A binder for this site must cover exposed aromatic and aliphatic side chains while accommodating the charged groups and loop backbone that lie beside them. Burying nonpolar surface is favorable, but a polar group stripped of its water needs a new partner. The target is an RNA polymerase sigma-70 region 2 domain-containing protein from unclassified Gemmatimonadota.

Target sequence: MRTSEPCDTAGNPEVPDASLVARIATKRDRQALDLLYRRHGGALYDVALGIVPDPVEARRSVAWVFRQAWRTPALFGSTLVPVSAWLVELTRTDACARARNHRSNGNGQIRQAETSRDGVAQRRRAEP

Starting minibinder: SWFRRYLEAFRRLALSLFSSEEREALERAIEEVESRGSDSEEDLQKVADVFARLAREKRLRRQ

Here is the predicted structure of the unmutated complex.
Amino acid sequence: MRTSEPCDTAGNPEVPDASLVARIATKRDRQALDLLYRRHGGALYDVALGIVPDPVEARRSVAWVFRQAWRTPALFGSTLVPVSAWLVELTRTDACARARNHRSNGNGQIRQAETSRDGVAQRRRAEP
Amino acid sequence: SWFRRYLEAFRRLALSLFSSEEREALERAIEEVESRGSDSEEDLQKVADVFARLAREKRLRRQ
């Protein structure tokens, strides 16, 4: 425990998101990307899942957003808007696009819902 | 498309941050790149620059 003057254990500041984006942009710093993901990934997943209620697609949306942060970090580092706001809005727009595709394809899957009713029986009965 | 997703993100952020009058410059910039059928990162950066200018102007009002 550092007991120096102003911040005992609770006041340790975290690296700002903008600094992480700048490290990606200037140094291709993979650890900065990993930190951004650890910091925001769960919240972005929740945002995506609220729009496309499919865990696989929600995870893909979050992955896509972090690929964009890696590929074009300059768009995330436009200096006067929080990086988290960019992450959220890109996640929303990607998840909306995925949900639109799901609705188009999901109508075909309704016919398989009767087969999935057989799959509802799978709740405790494995097929050995 | 990835390009359209970025443009939509700009629009959504602008709705939360700016009045309709303030958003006019951003909407013109987006419409310009859309009318050309652009999908270049350079054109996205131009839209981002307009957005950053609006955000800076909004921030300075607090000083």
């Amino acid at each position: 425990m550092r007991t120096s003057e102003p911040c005992d254990t609770a006041g340790n500041p975290e690296v700002p998101d903008a600094s992480l984006v700048a490290r990606i942009a200037t140094k291709r710093d993979r650890q900065a990307l990993d930190l951004l993901y650890r910091r925001h990934g769960g919240a972005l997943y929740d945002v995506a899942l609220g729009i496309v209620p499919d865990p696989v697609e929600a995870r893909r949306s979050v992955a896509w957003v972090f690929r964009q942060a890696w590929r074009t970090p300059a768009l995330f580092g436009s200096t006067l808007v929080p990086v988290s706001a960019w992450l959220v809005e890109l996640t929303r727009t990607d998840a909306c696009a995925r949900a639109r595709n799901h609705r188009s394809n999901g109508n075909g899957q309704i016919r398989q819902a009767e087969t999935s009713r057989d799959g509802v029986a799978q709740r405790r009965r494995a097929e050995p | 498309s990835w390009f359209r997703r970025y443009l939509e993100a700009f629009r959504r952020l602008a709705l939360s941050l700016f009045s309709s009058e303030e958003r006019e410059a951003l909407e013109r910039a987006i419409e310009e790149v859309e009318s050309r059928g652009s999908d270049s990162e350079e054109d996205l950066q131009k839209v981002a620059d307009v957005f950053a200018r609006l955000a800076r102007e909004k921030r300075l009002r607090r000083q």

All structures and effects described here are computed predictions, not measurements. The binder has 63 residues, and every residue discussed with a higher number belongs to the target. The starting design, which cannot be placed reliably on the target, serves as the best design so far until a variant surpasses it. Only then are edits carried forward.

## Variant 1: Q45L

Q45L leaves predicted binding to the target essentially unchanged and is not kept. It trades an amide in binder helix 3 for a nonpolar side chain. Neither version docks in a dependable way, so there are no contacts to compare.

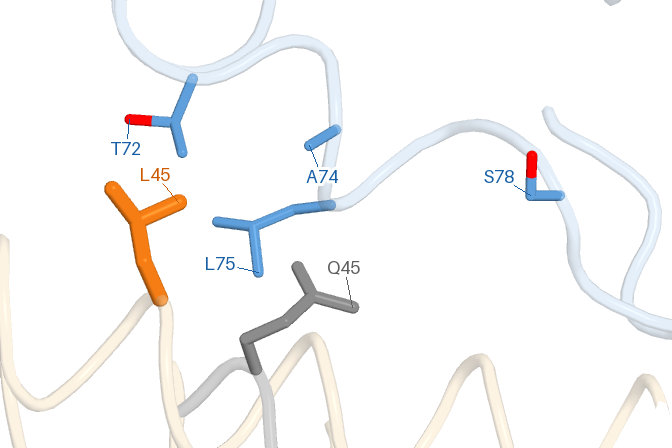
Q45L, with the old side chain in gray, the new one in orange, and target Thr72, Ala74, Leu75 and Ser78 in blue. Each close-up shows one of several predicted models, with close polar atoms joined by dashes; some don't hold up in repeat predictions, and the text doesn't count them.

## Variant 2: A9R/A52T

Predicted binding after A9R/A52T is worse than that of the best design so far. The edits put a long cation in helix 1 and a β-branched polar residue in helix 3. With the placement still uncertain and two edits made together, we cannot assign the loss to either.

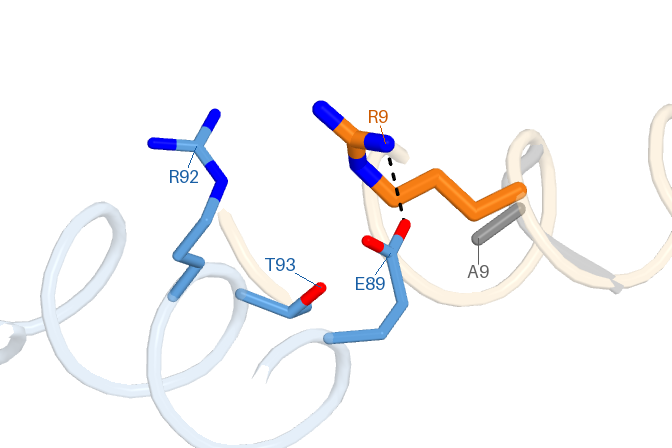
A9R near target Glu89, Arg92 and Thr93, with the old binder overlaid on the new pose.

## Variant 3: R5F

Our model suggests that R5F hinders recognition of the target. Helix 1 exchanges a positive charge for an aromatic ring, but no trustworthy complex is available to explain the cost.

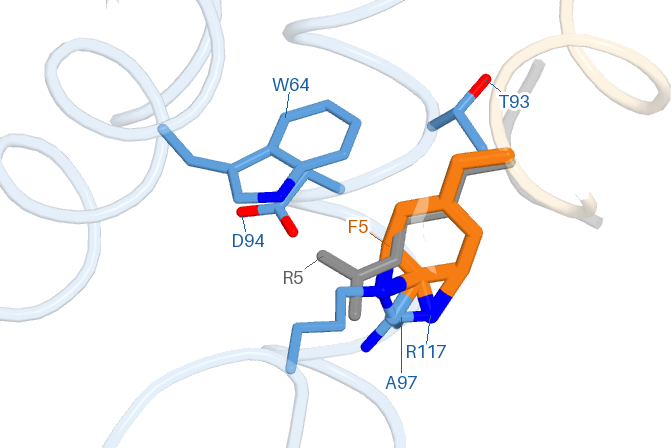
R5F with target Trp64, Thr93, Asp94 and Ala97.

## Variant 4: A52I

Expected affinity is compromised by A52I. Isoleucine is bulkier than alanine and less favorable in a helix. Either property could matter in helix 3, although the binding geometry remains unresolved.

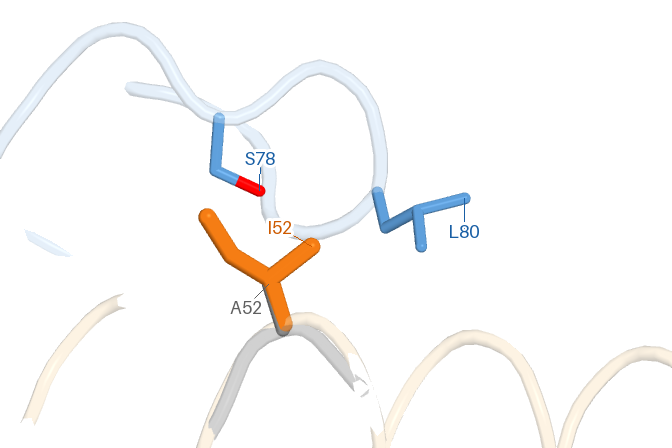
A52I near target Ser78 and Leu80, with the old binder overlaid on the new pose.

## Variant 5: A55R

A55R greatly strengthens predicted binding, and this variant becomes the best design so far. The binder now takes a well-defined position, with Arg55 in helix 3 lying against target Leu80, a loop residue.

Arginine has a hydrocarbon stem beneath its charged tip, so it can plausibly cover a leucine that alanine cannot reach. That contact may not explain the whole gain.

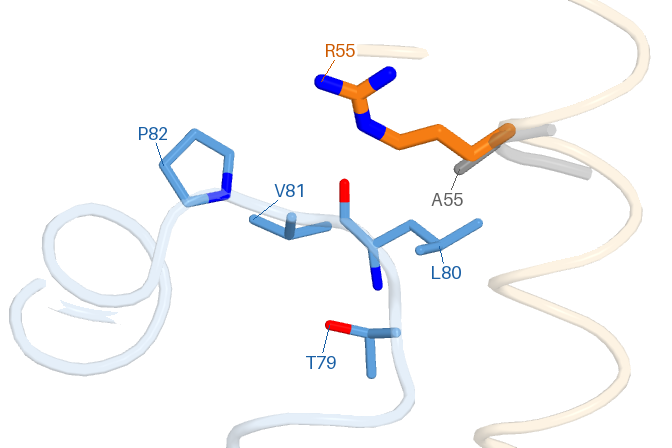
A55R with target Thr79, Leu80, Val81 and Pro82.

## Variant 6: A9I

Modelled binding after A9I is far worse than that of the best design so far. Binder Ala9, in helix 1, nestles against target Trp86, Glu89 and Leu90. Isoleucine meets the same residues, but binder Glu8 loses its contact with target Thr93. The likely reading is that extra bulk in a snug spot pushes the helices apart.

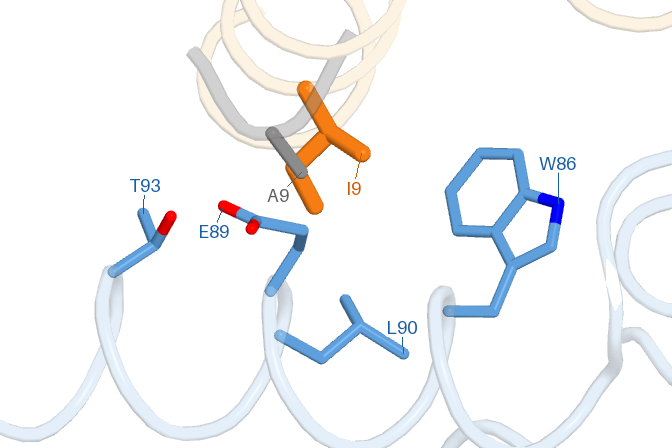
A9I with target Trp86, Glu89, Leu90 and Thr93.

## Variant 7: F10Y

The prediction is that F10Y hinders recognition. Both rings reach from helix 1 to target Thr79 and Trp86, so the contacts do not explain the loss. One possibility is that the added hydroxyl is partly buried without a partner.

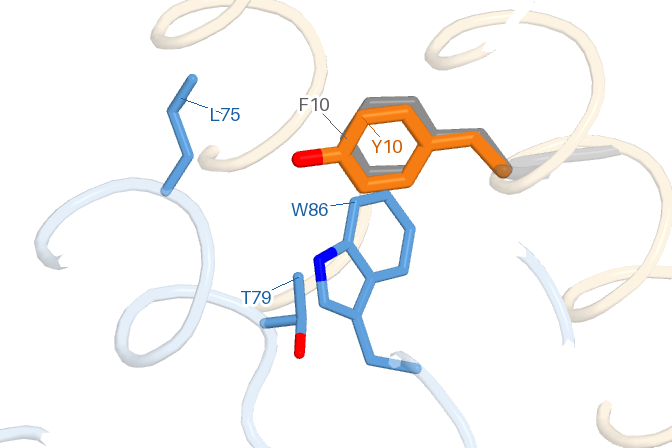
F10Y near target Leu75, Thr79 and Trp86, with the old binder overlaid on the new pose.

## Variant 8: Y6H

Computed affinity is about the same with Y6H, so tyrosine stays. Binder Tyr6, in helix 1, contacts target Trp64, Gln68, Leu75, Trp86 and Leu90, and hydrogen bonds to Gln68 and Thr72. Histidine gives up those bonds and the Trp86 contact while keeping the rest. This suggests that a ring filling the space matters more here than the hydrogen bonds do.

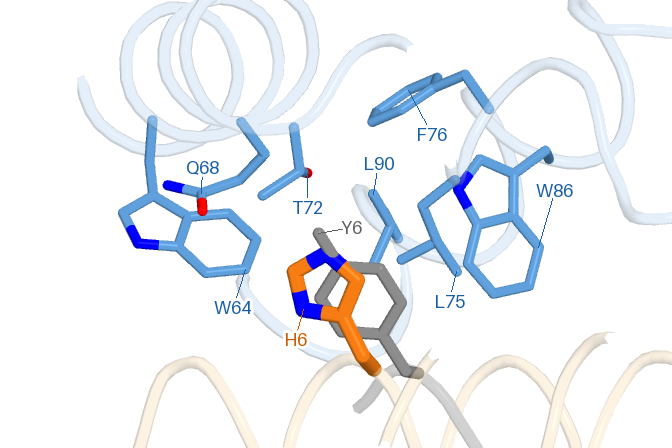
Y6H with target Trp64, Gln68, Thr72, Leu75, Trp86 and Leu90.

## Variant 9: W2L

W2L sharply weakens predicted binding. Binder Trp2, at the start of helix 1, only grazes target Trp64 and Arg71, yet with leucine the binder no longer docks reliably. Such light contacts do not account for so large an effect. The indole may help organize this end of the helix.

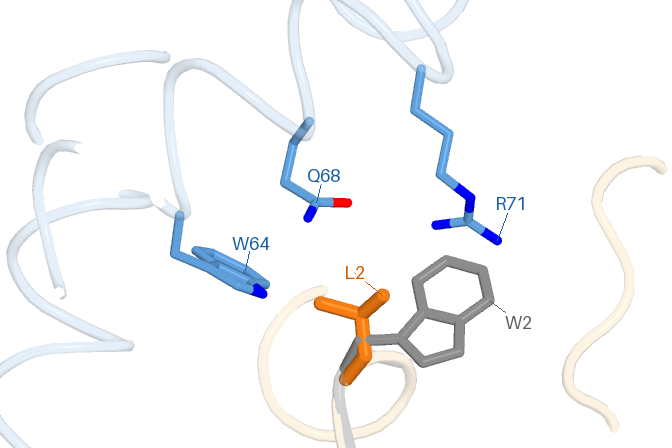
W2L near target Trp64, Gln68 and Arg71, with the variant overlaid on the earlier design's pose.

## Variant 10: A52Y

After A52Y, predicted binding falls far below that of the best design so far. Binder Ala52 rests on target Thr79 and Leu80, whereas tyrosine leaves the complex ill defined. Helix 3 probably passes too close to the target loop to admit a large ring.

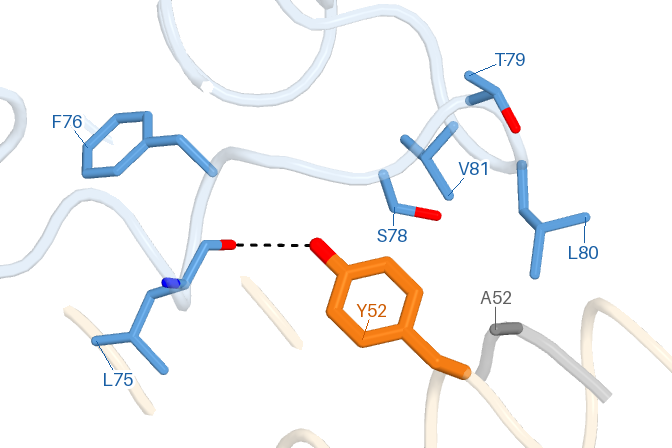
A52Y with target Leu75, Phe76, Ser78, Thr79, Leu80 and Val81.

## Variant 11: L44M

Our model suggests that L44M severely hinders recognition. Binder Leu44, in helix 3, makes a nonpolar contact with target Leu75, and methionine yields no dependable placement. Hydrophobicity alone appears insufficient, perhaps because a flexible, unbranched chain cannot reproduce the fit of leucine.

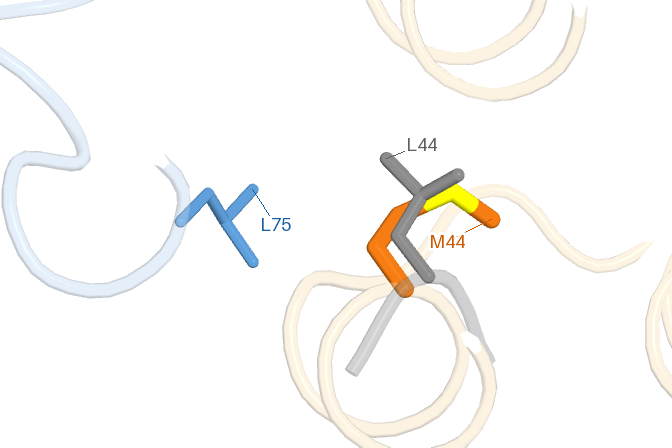
L44M with target Leu75.

## Variant 12: Q45Y

Expected affinity drops with Q45Y. Binder Gln45 touches target Leu75 and hydrogen bonds to Ser78. Tyrosine keeps Leu75 and adds Ala74, but loses the hydrogen bond. The rigid ring may fit this surface too poorly to repay that loss.

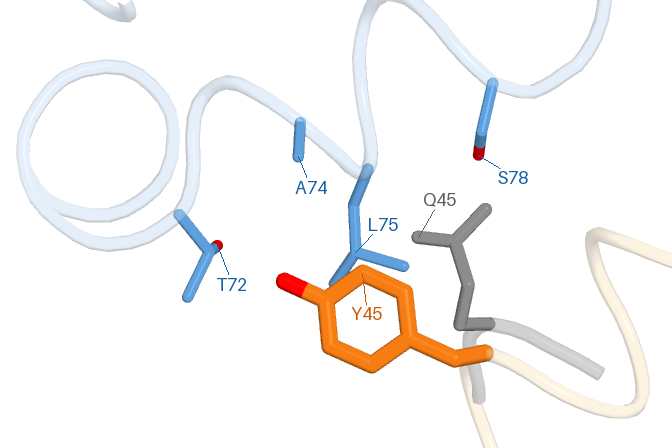
Q45Y with target Thr72, Ala74, Leu75 and Ser78.

## Variant 13: A52D

A52D weakens modelled binding. Aspartate retains alanine's contact with target Leu80 but loses Thr79, and it brings a charge next to a nonpolar side chain. Since isoleucine and tyrosine also fare worse at binder position 52, size is the simplest shared explanation.

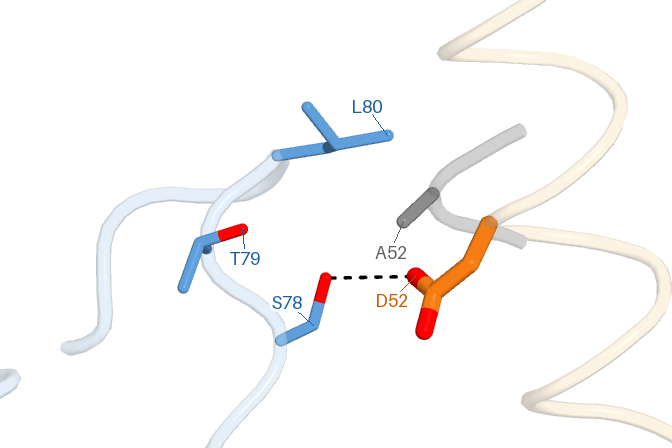
A52D with target Ser78, Thr79 and Leu80.

## Variant 14: W2A/R5P

Predicted binding after W2A/R5P is far worse than that of the best design so far. Beforehand, binder Trp2 brushes target Trp64 and Arg71, while binder Arg5 lies along Trp64 and Thr93 and forms a salt bridge with Asp94. Afterward, no reliable arrangement emerges. Losing the indole, losing the charge and introducing a helix-disrupting proline could each contribute, and this variant cannot separate them.

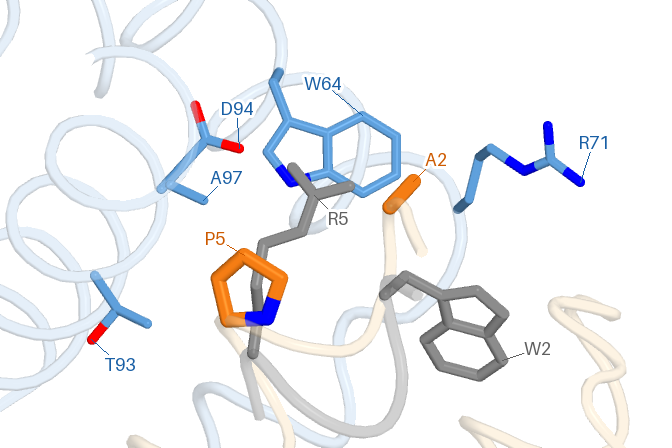
W2A/R5P with target Trp64, Arg71, Thr93, Asp94 and Ala97.

## Variant 15: L13I

The model indicates that L13I hinders recognition. Binder Leu13, in helix 1, touches target Val81, Ala85, Trp86 and Glu89, and isoleucine loses Ala85. The two side chains are isomers, so the position of the branch presumably decides how well they fill this space.

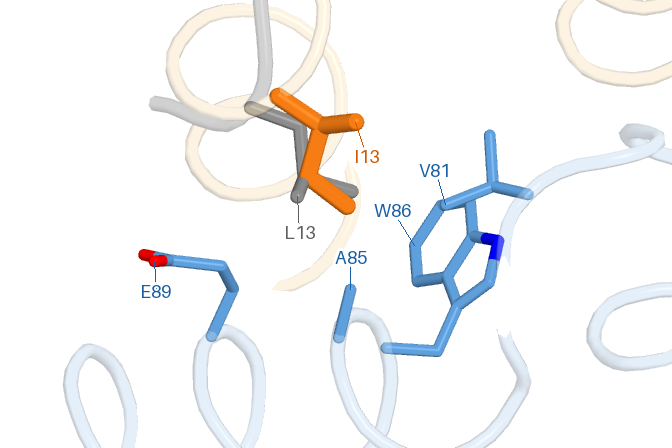
L13I with target Val81, Ala85, Trp86 and Glu89.

## Variant 16: E41D

Predicted affinity improves with E41D, which joins A55R in the best design so far. Binder Glu41, in helix 3, contacts target Thr72. Aspartate keeps that contact and adds a salt bridge to target Arg71. The charge is the same, so the shorter side chain probably positions it better.

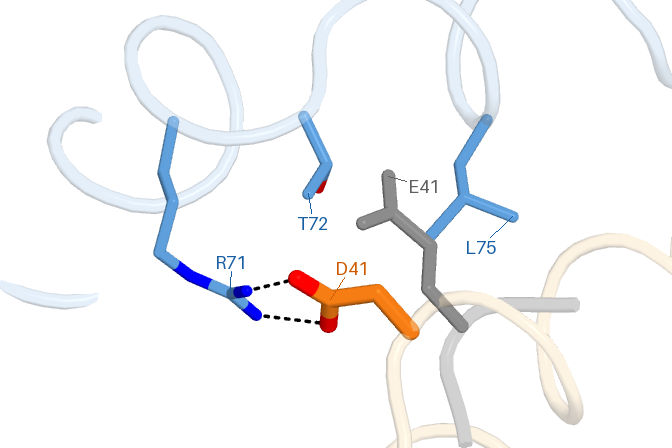
E41D with target Arg71, Thr72 and Leu75.

## Variant 17: A48K

A48K greatly weakens computed binding. Binder Ala48, in helix 3, sits just within reach of target Leu75, Ser78 and Thr79. With lysine the binder has no settled position, which suggests that a long, charged side chain is hard to accommodate among these neighbors.

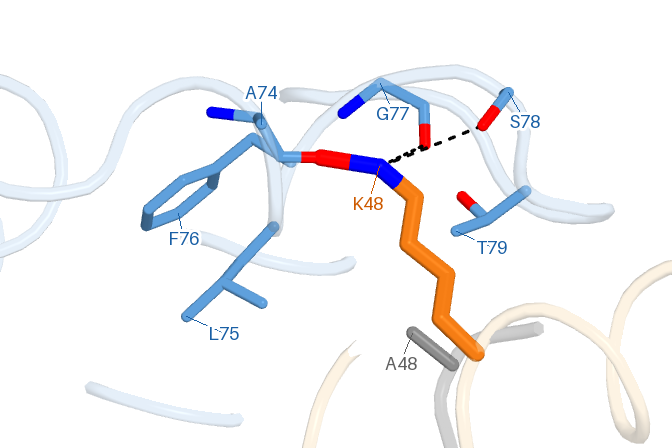
A48K with target Ala74, Leu75, Gly77, Ser78 and Thr79.

## Variant 18: F51Y

Modelled binding after F51Y is much poorer than that of the best design so far. Binder Phe51, in helix 3, lies against target Thr79 and Val81. Tyrosine keeps only Val81, and binder Ala52 also parts from Thr79. The hydroxyl may shift the helix against the loop, spreading the disturbance beyond the edited residue.

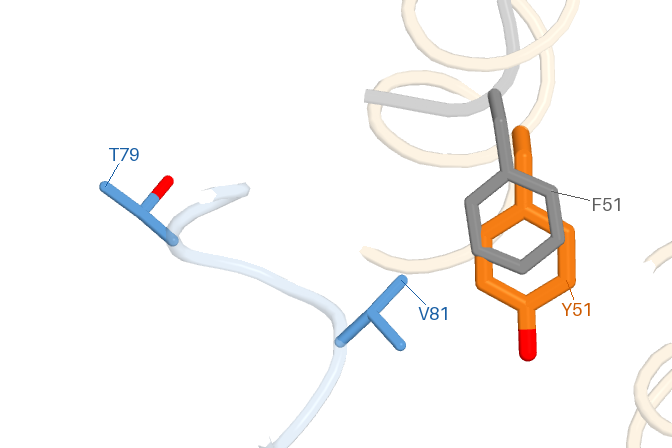
F51Y with target Thr79 and Val81.

## Variant 19: Q45L/A48K

Our model suggests that Q45L/A48K enhances recognition, and both edits are kept. Binder position 45 trades its hydrogen bond to target Ser78 for nonpolar contact with Ala74 and Leu75. Binder Lys48 stretches over target Leu75 and Leu80 and hydrogen bonds to the backbone of Ala74 and Gly77. Elsewhere, binder Asp41 gains a hydrogen bond to target Thr72, while binder Phe51 and Ala52 lose contact with Thr79.

Recall that Q45L is roughly neutral in the starting design and that A48K alone is very harmful. Variant 17 differs from this one only at position 45, so leucine there apparently lets the lysine find its backbone partners. How Q45L would fare alone in the Asp41/Arg55 binder is untested.

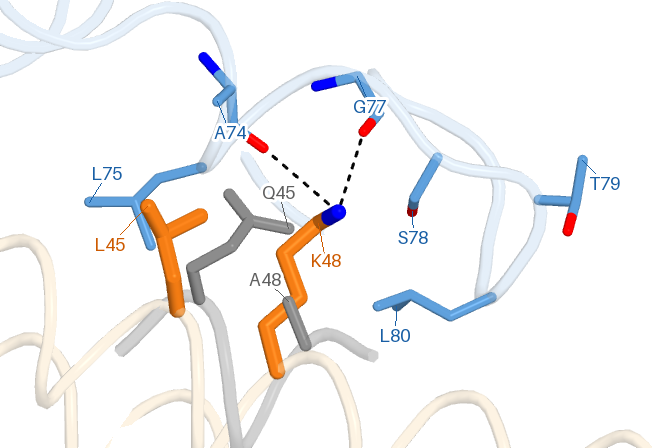
Q45L/A48K with target Ala74, Leu75, Gly77, Ser78, Thr79 and Leu80.

## What the predictions favor

The best design overall is variant 19, which carries E41D/Q45L/A48K/A55R. It has a confidently modelled interface and is predicted to bind far better than the starting design.

Final sequence: SWFRRYLEAFRRLALSLFSSEEREALERAIEEVESRGSDSDEDLLKVKDVFARLRREKRLRRQ

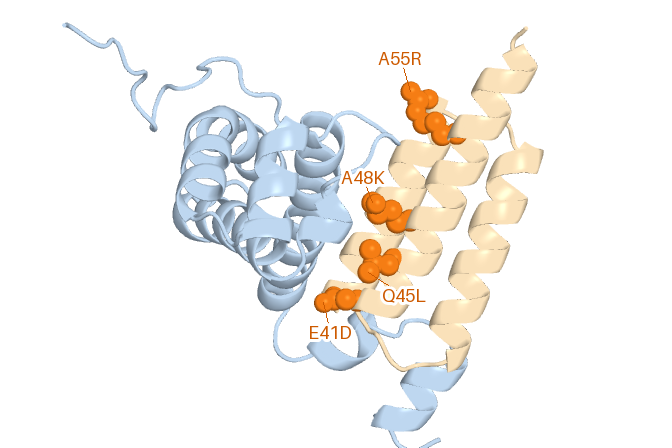
The final complex, with the target in pale blue, the binder in pale orange, and side chains that differ from the start as orange spheres.

Binder helix 1 covers the target's helical face around Trp64, Trp86 and Leu90. The predictions favor tryptophan at position 2, a ring at 6 (tyrosine or histidine), a small residue at 9, phenylalanine at 10 and leucine at 13. Arginines serve the acidic residues nearby, with binder Arg5 against target Asp94 and binder Arg12 in a salt bridge with Glu89, though also near the like charge of Arg92.

Binder helix 3 follows the target from Thr72 to Leu80. Here the predictions favor a short acid at 41, which in the final complex hydrogen bonds to Thr72 and no longer pairs with Arg71. They also favor leucines at 44 and 45 against target Leu75, phenylalanine at 51 and alanine at 52. Binder Lys48 and Arg55 answer the site's mixed chemistry by covering leucines while hydrogen bonding to target backbone, although Lys48 is favored only alongside Leu45.

The predictions argue against added bulk at binder positions 9 and 52, hydroxyls on the rings at 10 and 51, and removal of Trp2. They also caution against treating the leucines at 13 and 44 as interchangeable with other nonpolar residues of similar size.